# Interface mutations in a minibinder against an Aeromicrobium DUF3224 protein

The target was a DUF3224 domain-containing protein from Aeromicrobium, or possibly one domain of it.

Target sequence: MSTETTGRFMPTGWDESVIEDIDGEGETKNGTYYPSRGVTTAKVTFQYTGDIEGTGATTYLFAYRDSKAGHADIVGYERFTGTIGGRAGSCVFRHTGSYEDGAVSDHVEVLPGLGTDELTDLAGSADVSMAGPPPEGGYEFTLTS

Starting binder, 63 residues: MTKEELIEARIARVEAVEDKYGMEHSMLFFPFGLVRKGTMTDEEFEAMMKQLEAWAKMWAAAK

Folding the sequences together gives this model.
């Protein structure tokens, strides 16, 4: 029998830098260079509220096919620290997704063997879809265990 | 106004919020992508801008 635990999340920090710049035709905005086609790494922090409550610290790799149009592949690892369904500890999420046409589709898996405390044996996955800025309270995140 | 001109104007409005609140450009890929898709009504665009402004204010306050 599956269990669903729902929280909302919002980014609270974002530090992105270029690794590979394919064409040299990127753009600098607010002091950060974004390749039009290329690979970046981003350190992004998240605040979670709800039945998933705590913080996430994520390192992504973004592979942009077109950064202006928002077309990219996404991979990343996130360490969540907090509570999930009242169980306290930390765990690691693996992110696999894409940006396309102003929307992101992100598949999230809890990685075995990387949990602590009450989350040591946590398993599960989520599929997150995001378009536009976060709604009030943040984007919805439902972990199915 | 042509579709291209409307999209350009809307991108400029999103960029104004980015600049005003010192947001990272990648944070705005979702708004940029929605606008560039070219299918938003004026009502949908203004609703998105309201959400964006609220988020941008929270971002700036947390810095």
């Amino acid at each position: 029998m599956s269990t669903e635990t729902t929280g909302r999340f919002m980014p609270t920090g974002w530090d992105e830098s270029v690794i590979e710049d394919i064409d040299g035709e990127g753009e600098t905005k607010n002091g950060t260079y974004y390749p039009s086609r290329g690979v970046t790494t981003a350190k992004v922090t998240f605040q979670y509220t709800g039945d998933i409550e705590g913080t996430g610290a994520t390192t992504y790799l973004f592979a942009y096919r077109d950064s202006k149009a928002g077309h990219a592949d996404i991979v990343g690892y996130e360490r969540f620290t907090g509570t999930i369904g009242g169980r306290a500890g930390s765990c690691v999420f693996r992110h696999t997704g894409s940006y396309e046409d102003g929307a992101v589709s992100d598949h999230v898996e809890v990685l075995p063997g990387l949990g602590t405390d009450e989350l040591t044996d946590l398993a599960g996955s989520a599929d997150v879809s995001m378009a536009g800025p976060p709604p009030e309270g943040g984007y919805e995140f439902t972990l199915t265990s | 106004m042509t579709k291209e001109e409307l999209i350009e104007a809307r991108i400029a409005r999103v960029e104004a919020v980015e600049d005003k609140y010192g947001m990272e450009h990648s944070m705005l890929f979702f708004p940029f992508g929605l606008v560039r898709k070219g299918t938003m009504t004026d009502e949908e665009f203004e609703a998105m801008m309201k959400q964006l402004e609220a988020w941008a204010k929270m971002w700036a306050a947390a810095k």

The site comprised target strand residues Met10 to Trp14, Glu16, Lys29, Tyr34, Tyr64 and Tyr99, a short helix at Ser67 to Ala69, and loops around Asp101 and Pro133. The three-helix binder engaged it mainly through helices 2 and 3. All structures were predictions, and each outcome came from comparing computed interfaces rather than from measurement.

## 1. Phe29→Ile

Binder Phe29, in helix 2, lay against target Tyr64 and Ser67. Isoleucine was predicted to be harmless but was not kept. It contacted target Tyr99 instead, adding a backbone hydrogen bond that may have offset the lost packing.

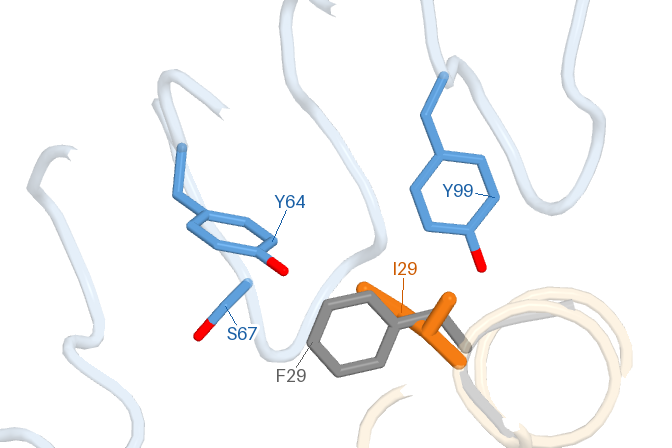
Phe29→Ile near target Tyr64, Ser67 and Tyr99, with the old side chain gray, the new one orange and target residues blue. Only one of the repeated predictions is pictured each time, with dashes for its possible hydrogen bonds; the text goes by what most predictions agree on, which may be fewer bonds.

## 2. Arg36→Gln

Arg36, in binder helix 2, rested on target Lys68 and hydrogen-bonded to its backbone. Predicted affinity held steady, and arginine stayed. Glutamine scarcely reached Lys68, suggesting that this contact contributed little.

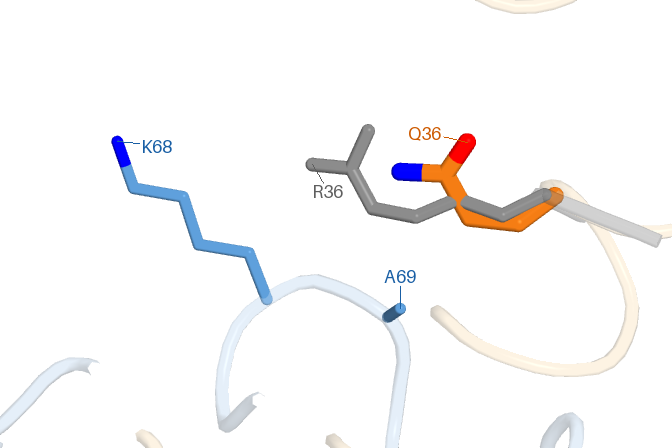
Arg36→Gln beside target Lys68 and Ala69.

## 3. His25→Gln

Early in helix 2, binder His25 touched target Lys29 and Tyr34, with a backbone hydrogen bond to the latter. The variant matched the start in silico and was set aside. Glutamine preserved these contacts, which apparently needed no ring.

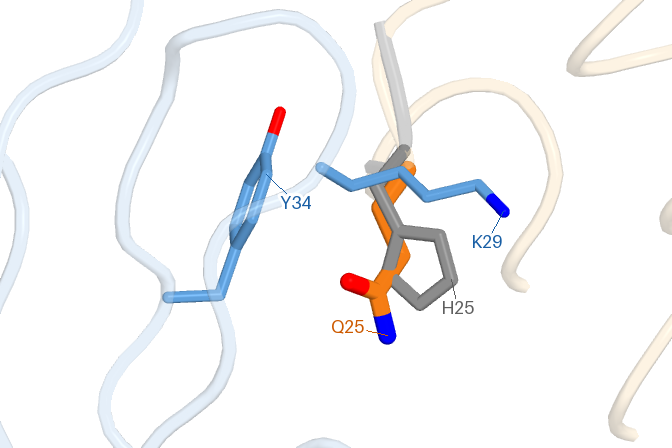
His25→Gln with target Lys29 and Tyr34.

## 4. Ser26→Pro + Phe29→Tyr

Binder Ser26, in helix 2, touched target Trp14 and hydrogen-bonded to Glu16 and Tyr64, while binder Phe29 met target Tyr64 and Ser67. The pair left predicted binding about the same and was not adopted. Proline made no lasting contact, whereas tyrosine reached target Tyr34 and Tyr99, so a loss and a gain may have cancelled.

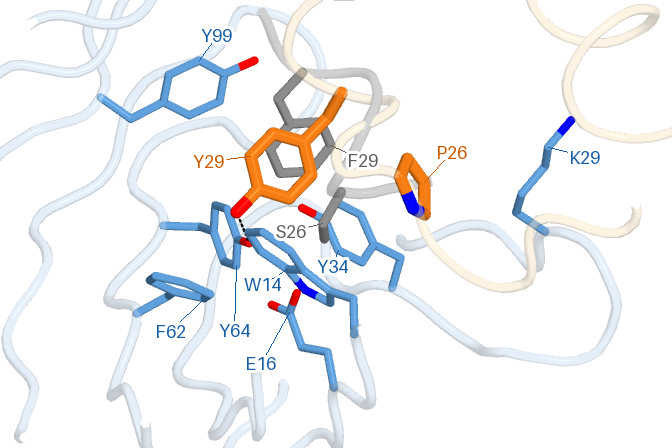
Ser26→Pro + Phe29→Tyr among target Trp14, Glu16, Tyr34, Tyr64 and Tyr99.

## 5. Phe29→Ser

Serine replaced the binder ring that lay against target Tyr64 and Ser67. By the model, binding was about as likely as before, and the start remained the best design so far. Like isoleucine, serine formed a backbone hydrogen bond to target Tyr99, and the ring seemed dispensable in this background.

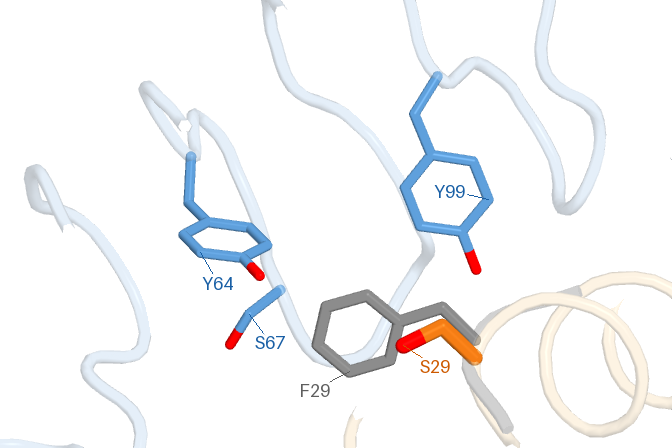
Phe29→Ser near target Tyr64, Ser67 and Tyr99.

## 6. Ser26→Asp + Trp55→Val

Binder Ser26 hydrogen-bonded to target Glu16 and Tyr64, and Trp55, in binder helix 3, covered target Met10, Pro11, Pro133 and Pro134. The variant underperformed in silico and was dropped. It could not be placed reliably on the target. Repulsion from Glu16 and lost hydrophobic packing were both plausible causes, but could not be separated.

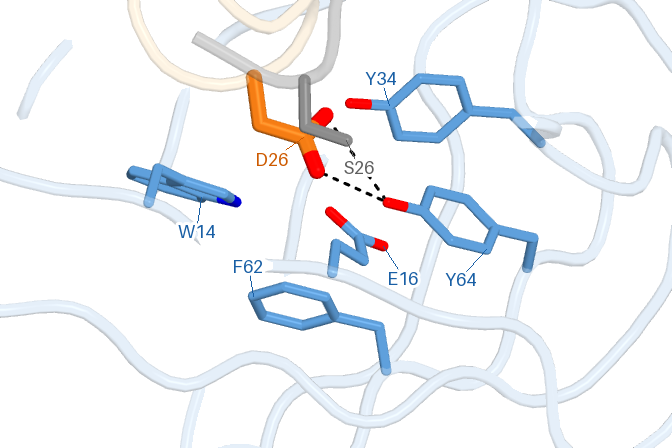
Ser26→Asp near target Trp14, Glu16 and Tyr64.

## 7. Phe30→Gly

Phe30, in binder helix 2, pressed against target Tyr99, Val104, Met130, Gly132 and Tyr139. Predicted affinity rose sharply, making this the best design so far. Gly30 formed a backbone hydrogen bond to Tyr99, and binder Phe29 and Trp59 gained contact with target Gly70 and Pro11, respectively. Despite its extensive contacts, the bulky ring may have kept the helix from seating well.

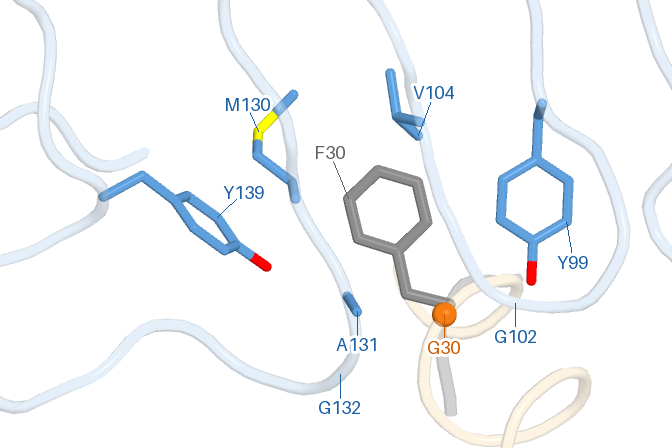
Phe30→Gly facing target Tyr99, Val104, Met130, Gly132 and Tyr139.

## 8. Trp59→Phe

In helix 3, binder Trp59 stretched along target Pro11 to Trp14. The variant was predicted to bind more weakly, so tryptophan stayed. Phenylalanine lost Pro11 while keeping the rest, suggesting that the larger ring covered this strand better.

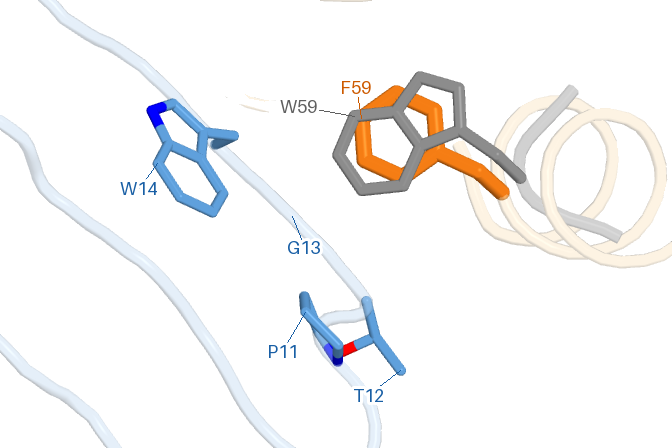
Trp59→Phe over target Pro11, Thr12, Gly13 and Trp14.

## 9. Lys37→Asp

Late in helix 2, binder Lys37 leaned on target Asp101 and hydrogen-bonded to its backbone. Reversing the charge was predicted to be very harmful and was rejected. Aspartate held no stable contact and the binder shifted, possibly through repulsion from Asp101 and the shorter side chain's limited reach.

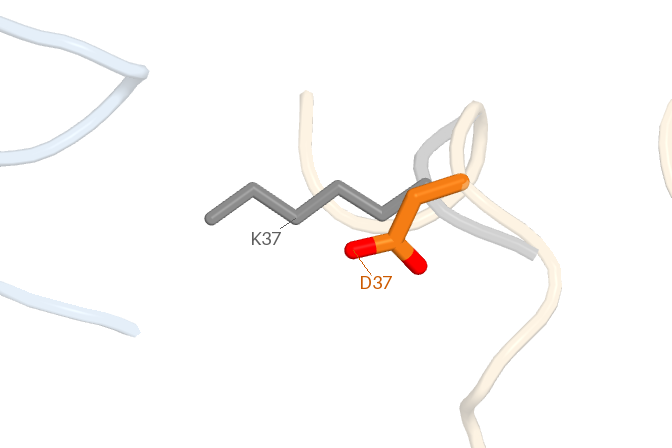
Lys37→Asp, with the old binder superimposed on the new pose.

## 10. Leu34→Glu

Leu34, in binder helix 2, sat against target Ala131 and Gly132. Predicted affinity fell steeply, and leucine was retained. Glutamate only grazed target Asp101, and the binder moved. Trading nonpolar packing for a carboxylate near another acid probably explained the loss.

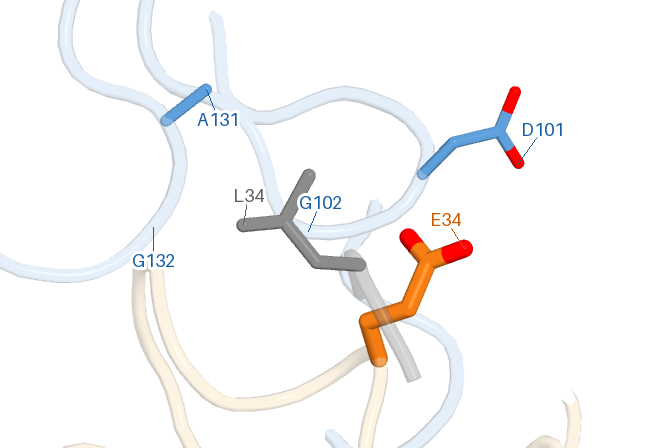
Leu34→Glu near target Asp101, Gly102, Ala131 and Gly132.

## 11. Gly33→Trp

Binder Gly33, in helix 2, made only glancing contact with target Tyr99, Asp101 and Gly102. The variant was far less likely to bind, by the model, and was discarded. Tryptophan reached target Tyr64, Ser67, Ala69, Gly70 and Tyr99, but the pose changed and the binder's loop lost contacts with target Trp14, Asn30 and Thr32. The original pose probably had no room for it.

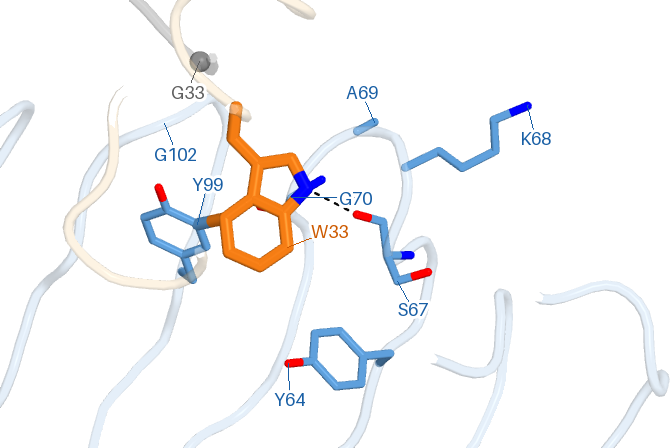
Gly33→Trp among target Tyr64, Ser67, Ala69, Gly70 and Tyr99.

## 12. Glu24→Pro + Pro31→Val

Binder loop residue Glu24 touched target Trp14 and hydrogen-bonded to Thr32 and Tyr34, while Pro31, in binder helix 2, met target Gly132 and Pro133. The pair outperformed the best design so far in silico and was carried forward. Both new residues kept the packing, though the glutamate's hydrogen bonds disappeared, and binder Gly30 gained a backbone-to-backbone hydrogen bond with Gly132. Proline may have stiffened the loop and valine regularized the helix, but neither was tested alone.

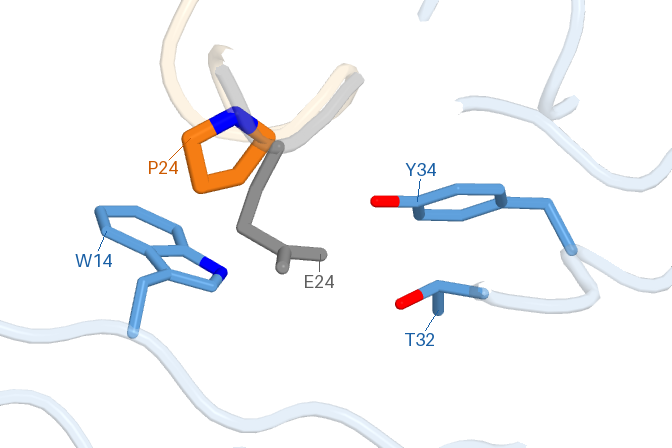
Glu24→Pro beside target Trp14, Thr32 and Tyr34.

## 13. Phe29→Tyr

Binder Phe29 now contacted target Tyr64, Gly70 and Tyr99, with a backbone hydrogen bond to the last. Tyrosine was predicted to be helpful and was kept. It lay against target Tyr64 and Ser67, while binder His25 and Leu34 gained hydrogen bonds to target Glu27 and Asp101, respectively. Other bonds were lost, including that between binder Gly30 and target Gly132, so the contacts did not clearly explain the gain. Given the earlier ties at this position, it may have depended on the background.

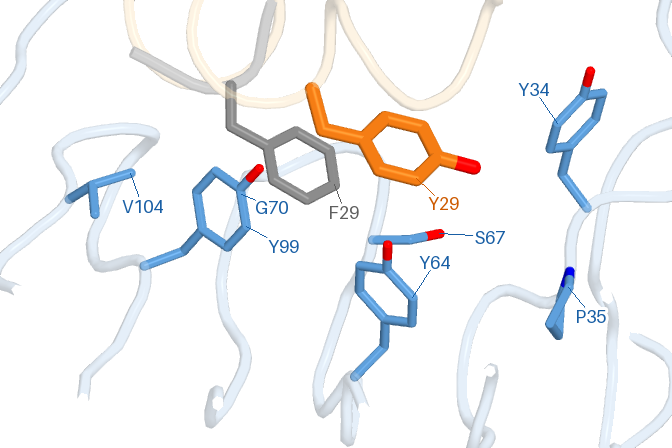
Phe29→Tyr among target Tyr34, Tyr64, Ser67, Gly70 and Tyr99.

## 14. Gln51→Glu

Gln51, in binder helix 3, rested on target Pro133. Modelled affinity was essentially unchanged, and glutamine stayed. The similarly shaped glutamate kept the contact, suggesting that charge mattered little here.

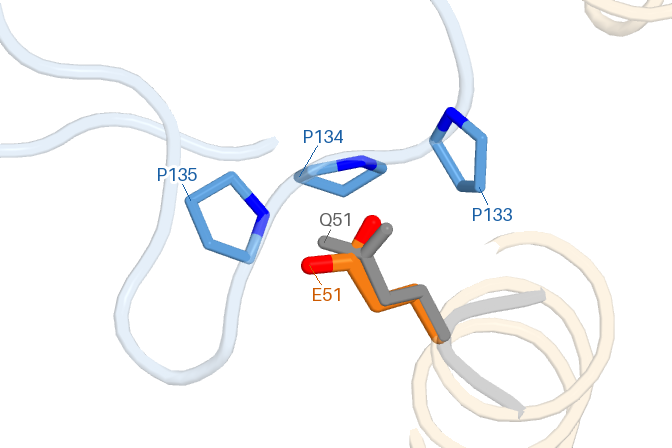
Gln51→Glu beside target Pro133, Pro134 and Pro135.

## 15. Ser26→Leu

At this stage, binder Ser26 hydrogen-bonded to target Glu16 and touched Tyr34. Predicted affinity fell, and serine was retained. Leucine nestled against target Trp14, Phe62, Tyr64 and Tyr99, but polar links to target Glu16, Glu27, Lys29 and Asp101 were lost. Since the earlier proline variant had tolerated losing the Glu16 bond, disruption by hydrophobic bulk seemed the likelier cause.

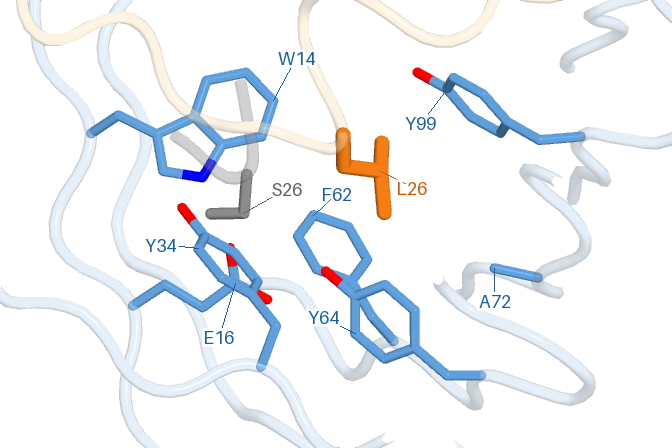
Ser26→Leu among target Trp14, Glu16, Phe62, Tyr64 and Tyr99.

## 16. Met27→Arg + Tyr29→Phe

In helix 2, binder Met27 lay on target Pro11 and Trp14, and binder Tyr29 on target Tyr64 and Ser67. The variant was predicted to bind much more weakly and was dropped. Arginine kept methionine's partners, while phenylalanine exchanged Ser67 for target Tyr99. Undoing variant 13 probably explained part of the loss, and placing a charge on a nonpolar patch the remainder.

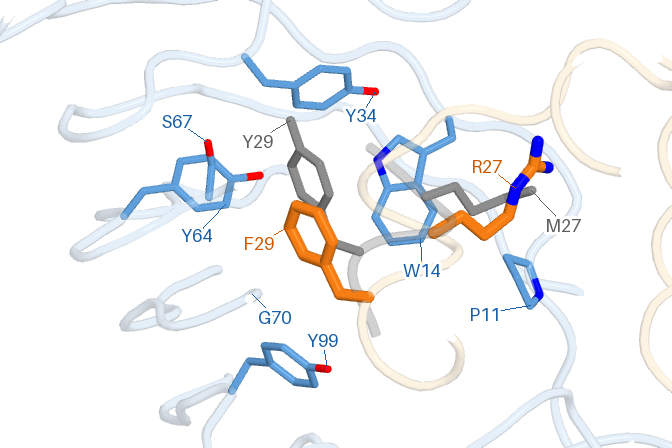
Met27→Arg + Tyr29→Phe near target Pro11, Trp14, Tyr64, Ser67 and Tyr99.

## 17. Asp19→Gln + Ser26→Gln

Asp19, in binder helix 1, formed a salt bridge with target Lys29, and binder Ser26 engaged target Glu16 and Tyr34. The pair was predicted to be harmless but was not adopted. Gln19 merely brushed target Asn30, and Gln26 lay against Glu16 and Tyr34. A new salt bridge from binder Glu15 to Lys29 may have compensated.

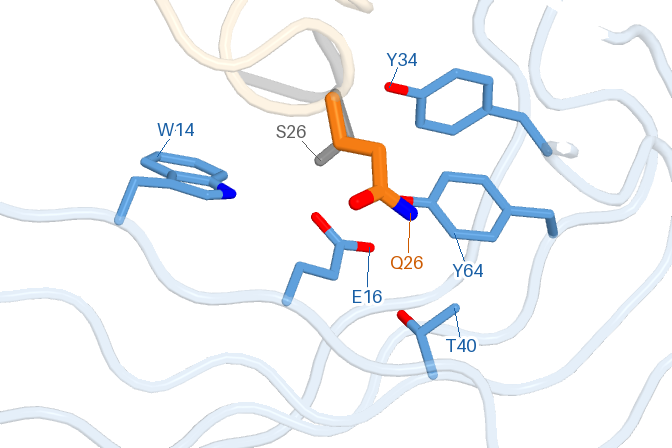
Ser26→Gln near target Trp14, Glu16, Tyr34 and Tyr64.

## 18. Glu18→Gln

Binder Glu18, in helix 1, hardly reached target Lys29. Removing its charge made no appreciable difference in silico, and glutamate stayed. Glutamine's contact was equally faint, consistent with a peripheral position.

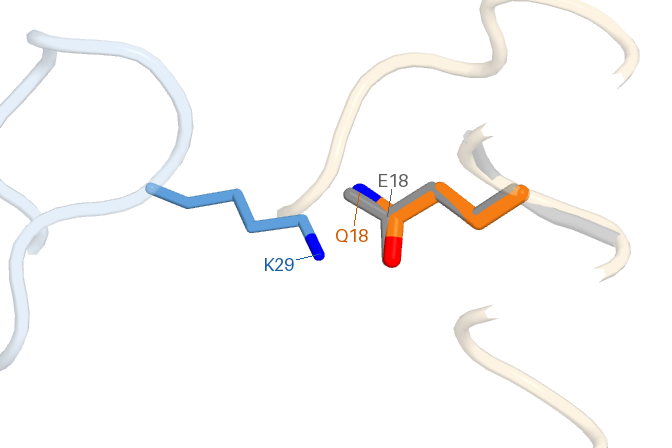
Glu18→Gln beside target Lys29.

## Final design and target preferences

Variant 13 was the best overall and was predicted to bind far more tightly than the start. It carried Glu24→Pro + Phe29→Tyr + Phe30→Gly + Pro31→Val.

Final sequence: MTKEELIEARIARVEAVEDKYGMPHSMLYGVFGLVRKGTMTDEEFEAMMKQLEAWAKMWAAAK

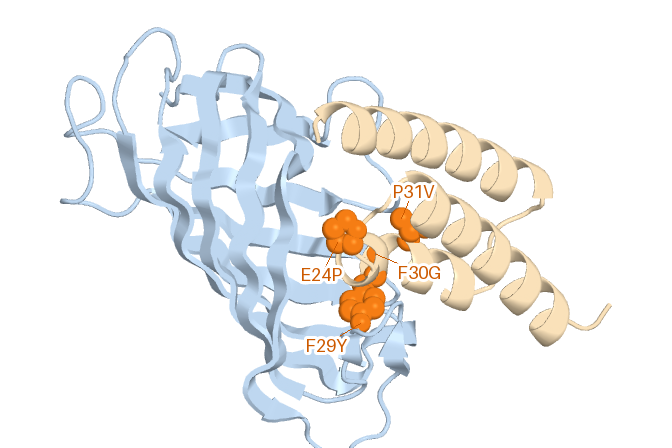
The final complex, with the target pale blue, the binder pale orange and side chains that differ from the start as orange spheres.

The predictions favored a helix 2 with glycine at binder positions 30 and 33, near target Tyr99, and with leucine at 34 and lysine at 37 beside target Asp101. They also favored tyrosine at binder position 29 against target Tyr64 and Ser67, and binder Pro24 and Val31 as a pair. Nonpolar coverage came from binder Met27 and Trp59 along target Pro11 to Trp14, and from binder Trp55 between target Met10 and Pro133, although positions 27 and 55 were changed only alongside other mutations.

The model tolerated the substitutions tried at binder positions 18, 19, 25, 36 and 51, and accepted serine or, in paired mutations, glutamine or proline at 26. It disfavored large rings at 30 and 33, acids at 34 and 37, leucine at 26, a smaller ring at 59 and probably arginine at 27, even where the disfavored side chain touched more of the target.